# Side-chain swaps in a minibinder against a YCII-related protein

The target is a YCII-related domain-containing protein, possibly a single domain of it. The site of interest spans helices, strands and loops, and mixes hydrophobic, polar and charged side chains.

Target sequence: MKYLCLIYVDEKVATRMPLHDYRAVVDECLTYEQQLRESGKFLAAEALQSVECATTLRHRDGQLSITDGPFAETREQLGGFYMIEARDLNEAIQIAAKIPPGRLGAIEVRPIRDWEEHFATLG

Starting minibinder, 63 residues: GREALTLKNEDGDIYFVAYYDDDDDKLYVKVIDDDDGDDDDVYSFSFLELEFFIRKYKLKIIE

Structure prediction before any mutation:
Amino acid sequence: MKYLCLIYVDEKVATRMPLHDYRAVVDECLTYEQQLRESGKFLAAEALQSVECATTLRHRDGQLSITDGPFAETREQLGGFYMIEARDLNEAIQIAAKIPPGRLGAIEVRPIRDWEEHFATLG
Amino acid sequence: GREALTLKNEDGDIYFVAYYDDDDDKLYVKVIDDDDGDDDDVYSFSFLELEFFIRKYKLKIIE
Repeated sequence: MKYLCLIYVDEKVATRMPLHDYRAVVDECLTYEQQLRESGKFLAAEALQSVECATTLRHRDGQLSITDGPFAETREQLGGFYMIEARDLNEAIQIAAKIPPGRLGAIEVRPIRDWEEHFATLG
Repeated sequence: GREALTLKNEDGDIYFVAYYDDDDDKLYVKVIDDDDGDDDDVYSFSFLELEFFIRKYKLKIIE
């Protein structure tokens, strides 16, 4: 089953990390990604540009509103994701817990709909 | 400002320097090559972008 691991970080806090400590995070990520690839559990990962580059579109009362910035004005903002293959949610959580940048913020784990399995049960 | 990371590609012919700018508190990546003195393309990176950049392109961190 596929899961999306959404990585949220406080950009102000993360940017102030000493580059020596940042190097350690990068090394852990390289090692972990290789392990996930070798076990067939890594599907994709991408990083987003800074939240300063976000644009939000919203429909209100039949009108389109376009504003600079993220949808949610929170301290921790979406910065990237992993997409993984796991047997179940419990394994997905175990994988997500080891994503190194997660210790600087939060990771939200969300199952991706498997349409073939879903409709196979409907007959 | 504070520190810099030097990176090189797998072939070893392109260098990148990642550094913090204390004035605006942002992370930058500068591309270094040997063509001429006009190779200072500088890009602003988010925290995760630098990590993903290193992983995706298999860059080597130079001590």

All structures and outcomes here are computed predictions, and none comes from a binding measurement. The starting design has no reliable placement on the target. Each variant is built from, and compared with, the current lead, meaning the best design up to that point.

## R2M

Swapping the binder's loop residue Arg2 for methionine leaves predicted stability about the same. Met2 finds no lasting partner on the target, and the swap is dropped.

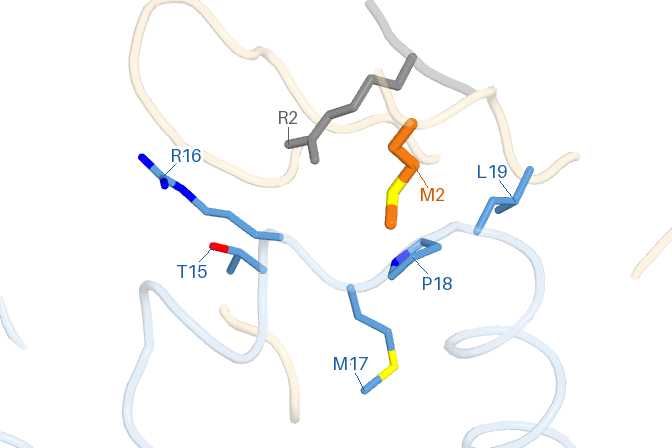
R2M, with the old side chain in gray, the new one in orange and target Thr15 to Leu19 in blue. These views use one predicted model apiece and draw its polar contacts as dashes; the text goes by what most predictions agree on, which may be fewer bonds.

## I61D

I61D, in a loop near the binder's C-terminus, is predicted to destabilize the complex. A charge replaces a hydrophobic side chain, but neither design docks reliably, so contacts cannot explain the loss. Ile61 stays.

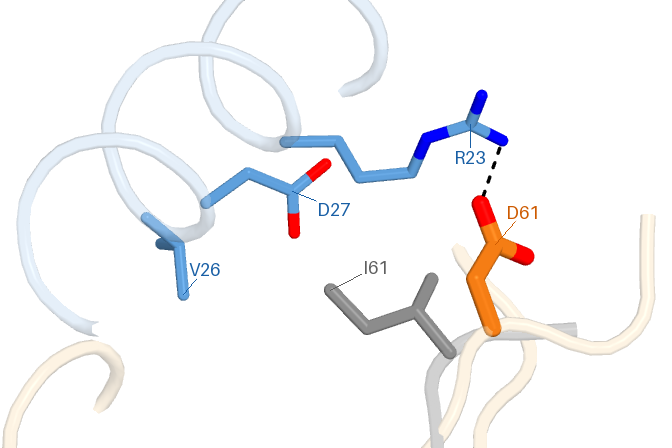
I61D with target Arg23, Val26 and Asp27.

## E63N

At the binder's last residue, E63N is predicted to stabilize the complex. Where no placement was reliable before, the backbone of Asn63 now hydrogen-bonds to target Arg23. Removing a negative charge may help, although a backbone bond does not explain the side-chain preference. This variant becomes the current lead.

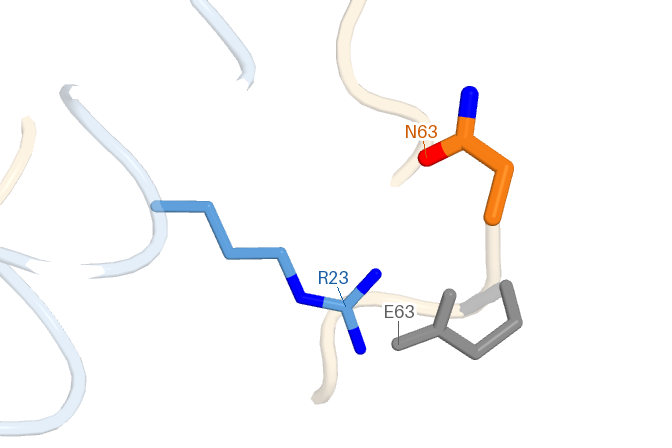
E63N with target Arg23.

## Y20A/S46T

Together, Y20A in the binder's second strand and S46T in a loop are predicted to stabilize the complex, and both are kept. Tyr20 lay against target Thr15 and hydrogen-bonded to its backbone, whereas Ala20 only grazes it. Thr46 trades serine's hydrogen bond to the target Leu48 backbone for contact with Ser50, and binder Phe47 reaches target Val25. Better hydrophobic seating may outweigh the lost bonds, but neither swap can be credited alone.

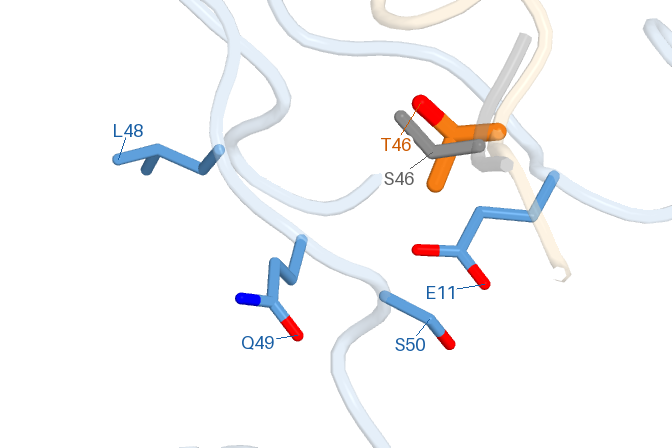
S46T with target Glu11, Leu48, Gln49 and Ser50.

## L27N

L27N, in the binder's third strand, is predicted to destabilize the complex severely. Leu27 rests on target Thr15, and with asparagine the binder has no dependable placement. The two side chains are similar in size, which suggests that nonpolar character matters here. The swap is rejected.

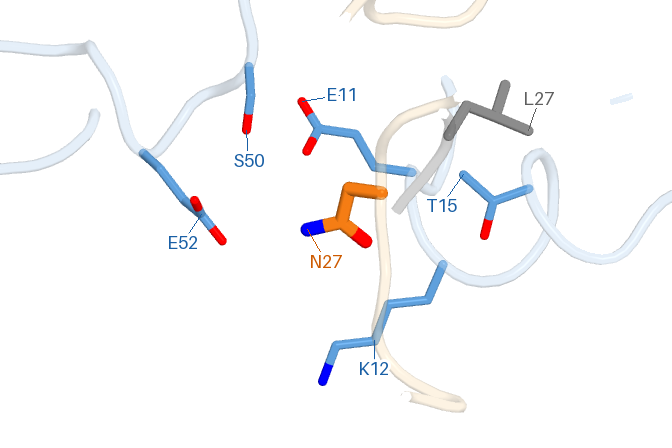
L27N laid onto the earlier design's pose, near target Glu11, Lys12 and Thr15.

## A4S/D25N/L27F

The combination A4S/D25N/L27F is predicted to stabilize the complex and becomes the current lead. In the third strand, Phe27 extends leucine's contact with target Thr15 to Ala14. Asn25 replaces a salt bridge to target Arg16 with a hydrogen bond, and touches Glu11 as well as Lys12. Loop residue Ser4, like alanine, only brushes target Leu19.

Elsewhere, binder Ala20 settles against target Thr15, and binder Asp22 meets target Arg16, hydrogen-bonding through its own backbone. A broad ring and a neutral amide plausibly suit this target helix, though their effects are not separated.

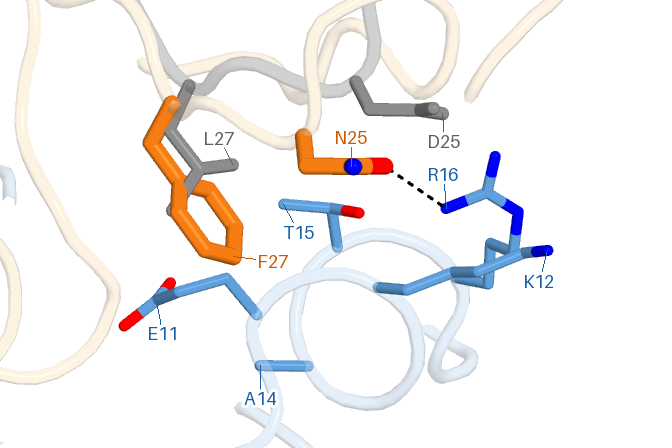
D25N and L27F with target Glu11, Lys12, Ala14, Thr15 and Arg16.

## G37D/D41G

With G37D in a binder loop and D41G in the fourth strand, predicted stability is essentially unchanged. Neither position engages the target consistently before or after, and the current lead stands.

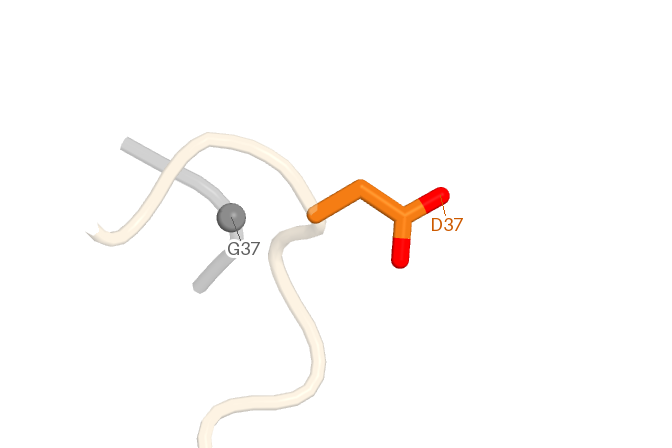
G37D, with no target residue near enough to draw.

## D22P/N25D/L50P

A large destabilization is predicted for D22P/N25D/L50P, which is discarded. In the current lead, binder Asp22 and Asn25 both hold target Arg16, and Leu50 in the binder's helix lies against target Tyr22. The variant has no reliable placement. Proline may distort the helix at position 50, but the other swaps could contribute.

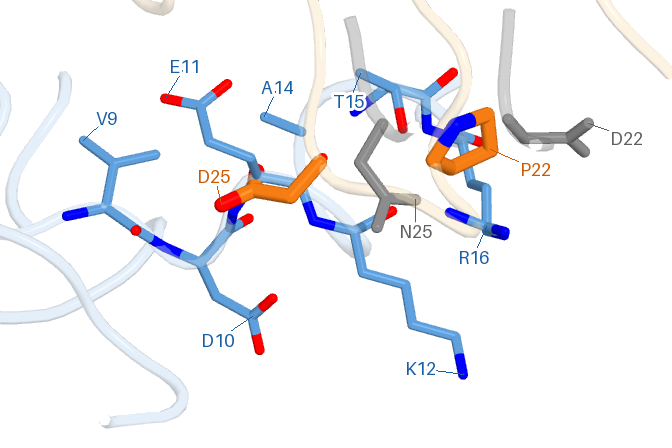
N25D and D22P laid onto the earlier design's pose, near target Glu11, Lys12 and Arg16.

## S4A/A20Y/F27L

Restoring three starting residues with S4A/A20Y/F27L is predicted to destabilize the complex. Ala4 still skims target Leu19. Tyr20 touches target Thr15 and Leu19 and hydrogen-bonds to the Met17 backbone, while position 27 shifts from target Ala14 and Thr15 to Leu19. Binder Glu3 loses its packing against target Leu19, and binder Asp22 releases Arg16. The bulkier tyrosine and smaller leucine may seat the sheet less well, and the reversions are not kept.

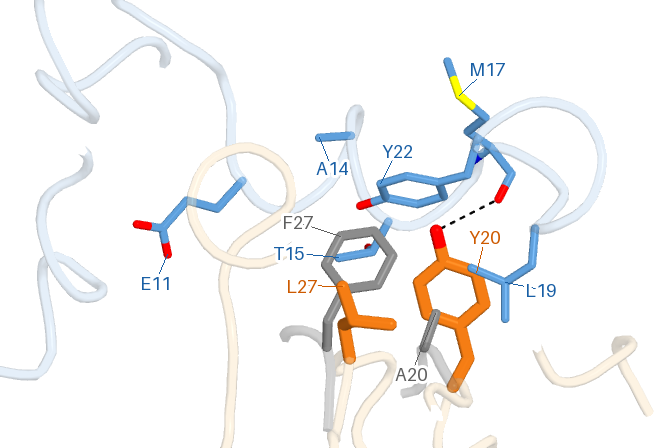
A20Y and F27L with target Ala14, Thr15, Met17 and Leu19.

## A20N/F27T/E49P

A20N/F27T/E49P is predicted to destabilize the complex sharply and is set aside. Binder Ala20 and Phe27 had covered target Thr15, and helix residue Glu49 had rested on target Leu48 and Gln49. No dependable docking remains. A polar residue at 27 echoes L27N, although Asn20 or the helix proline may share the blame.

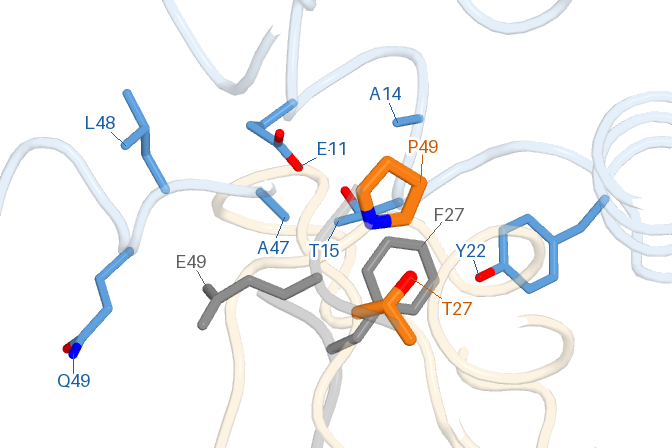
E49P and F27T laid onto the earlier design's pose, near target Ala14, Thr15, Leu48 and Gln49.

## N25G/K26A/F27V

Three adjacent third-strand swaps, N25G/K26A/F27V, are predicted to destabilize the complex greatly. Gly25 and Ala26 merely graze target Thr15, giving up the hydrogen bond to Arg16 and the salt bridge to Glu52, and Val27 has no steady partner. Binder Asp22 and Phe47 also lose their backbone hydrogen bonds. Phe47 moves from target Val25 to Thr15, and binder Phe52 gains target Tyr82. The shorter side chains probably cannot span the gap to the target, and none is kept.

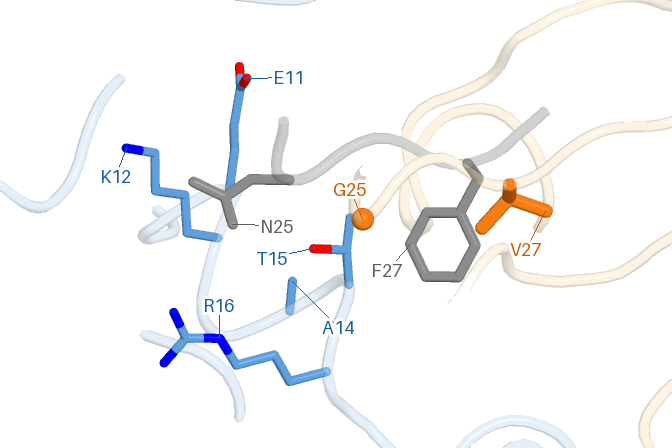
N25G and F27V with target Glu11, Lys12, Ala14, Thr15 and Arg16.

## E3M/I61Y

For the loop swaps E3M/I61Y, the prediction is strong destabilization. Binder Glu3 had touched target Leu19 and hydrogen-bonded to its backbone, while Ile61 lay against target Arg23 and Val26. The variant cannot be placed reliably. Methionine lacks glutamate's carboxylate and tyrosine may be too bulky, so either could be responsible. Both are dropped.

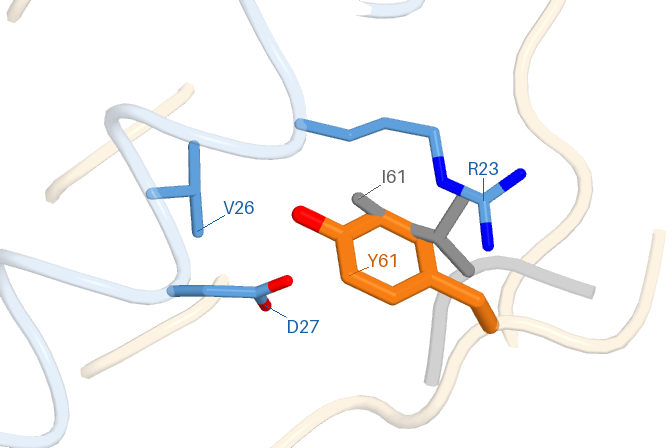
I61Y with target Arg23, Val26 and Asp27.

## D11S/D22P/Y57N

D11S/D22P/Y57N is predicted to stabilize the complex and is carried forward. Binder positions 11, in a loop, and 57, in the helix, make no lasting target contact in either form. Pro22 preserves aspartate's packing and backbone hydrogen bond with target Arg16, and binder Lys56 gains a salt bridge to target Glu46. Proline may stiffen its loop, though the gain cannot be assigned to one swap. Its acceptance here points to L50P or N25D as the likelier problem in D22P/N25D/L50P.

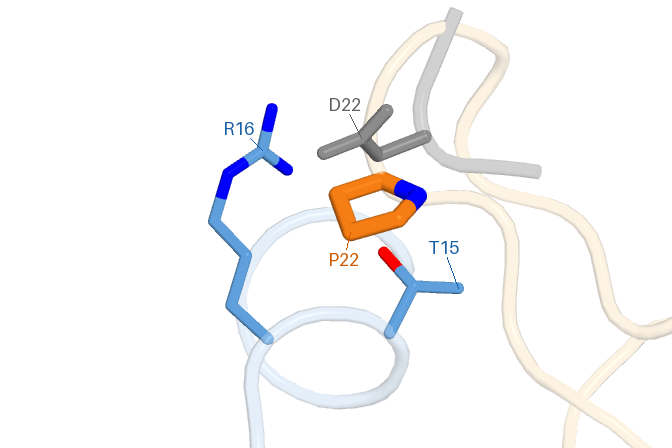
D22P with target Thr15 and Arg16.

## L50Q/E51L

In the binder's helix, L50Q/E51L is predicted to stabilize the complex, giving a new current lead. Gln50 keeps the contact with target Tyr22 and adds a hydrogen bond to it. Leu51 retains glutamate's neighbors, target Val26 and Cys29, and also reaches Val25 and Pro101. This nonpolar patch probably suits leucine better than a carboxylate, although the swaps are not tested separately.

Nearby, binder Thr46, Phe47 and Leu48 gain contact with target Glu11, Val9 and Gly80, respectively. In exchange, binder Phe27 leaves target Tyr22, Phe47 leaves Val25, and Arg55 loses a hydrogen bond to Tyr82.

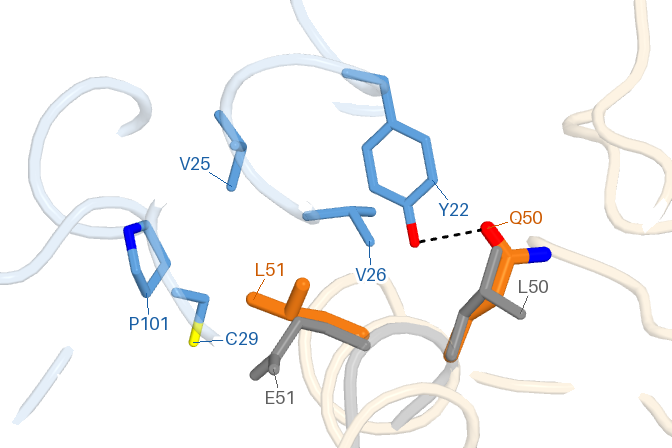
E51L and L50Q with target Tyr22, Val25, Val26, Cys29 and Pro101.

## P22E/N25D/F27Y

P22E/N25D/F27Y is predicted to destabilize the complex heavily and is not adopted. Glu22 and Asp25 both disengage from the target, despite the opposite charge of their former partner Arg16. Tyr27 keeps target Thr15 but exchanges Ala14 for Tyr22. Binder Ala20 loses target Thr15, Thr46 loses Glu11, and Phe47 slips from Val9 to Val25. Extra charge in an already acidic binder segment may alter its shape, and the tyrosine hydroxyl may also interfere.

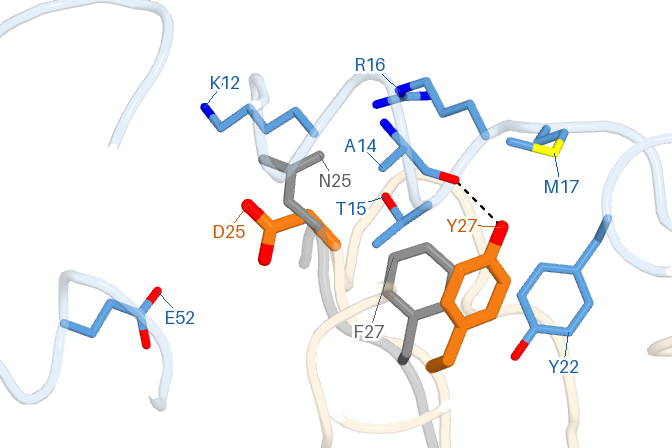
F27Y and N25D with target Lys12, Ala14, Thr15, Arg16 and Tyr22.

## A20L/R55T

The pair A20L/R55T is predicted to destabilize the complex, so the current lead stands. In the helix, Thr55 touches target Cys29 and Leu30 and hydrogen-bonds to Glu33, but lacks arginine's salt bridge to Glu33 and its bond to the Ala45 backbone. In the sheet, Leu20 loses target Thr15, Pro22 loses Arg16 and Leu5 loses Leu19. New contacts from binder Ala18 and Phe27 to target Tyr22, and a bond between the backbones of binder Phe47 and target Glu11, do not compensate. Bulk at 20, shorter reach at 55, or both may be the cause.

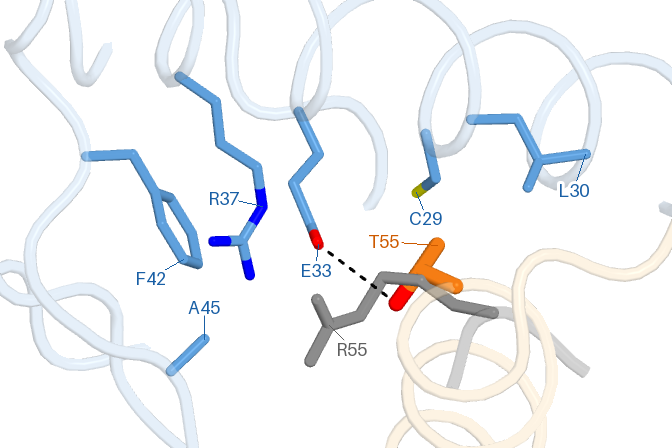
R55T with target Cys29, Leu30, Glu33, Arg37 and Ala45.

## The resulting design

The best design overall carries A4S/D11S/Y20A/D22P/D25N/L27F/S46T/L50Q/E51L/Y57N/E63N. Its complex is predicted to be far more stable than that of the starting design, with a confidently modelled interface.

Final sequence: GRESLTLKNESGDIYFVAYADPDDNKFYVKVIDDDDGDDDDVYSFTFLEQLFFIRKNKLKIIN

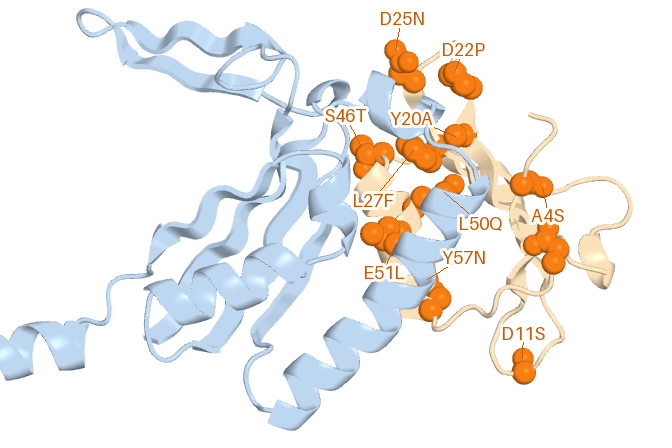
The final complex, with the target in pale blue, the binder in pale orange and side chains that differ from the start as orange spheres.

## What this target wants from a binder

The predictions favor a binder helix with a hydrophobic face. Phe47 and Leu48 sit around target Val9 and Pro101, Leu51 covers Val25, Val26 and Cys29, and Phe52 meets Ala45 to Ala47 and Tyr82. Of these binder positions only 51 is varied, so the case for the others rests on modelled contacts. Polar side chains line the rim, with binder Gln50, Arg55, Lys56 and Lys26 pairing with target Tyr22, Glu33, Glu46 and Glu52, respectively.

Against target Glu11 to Arg16, the favored binder surface has a small residue at 20, proline at 22, a neutral amide at 25 and phenylalanine at 27. Isoleucine at 61 and asparagine at 63 extend the interface to target Val26 and Arg23.

Single swaps argue against asparagine at 27 and aspartate at 61. With less certainty, because the swaps come in groups, the predictions also disfavor proline at helix positions 49 and 50, bulk at 20 or 61, shortened side chains at 25 to 27 or 55, and added acidic residues at 22 and 25.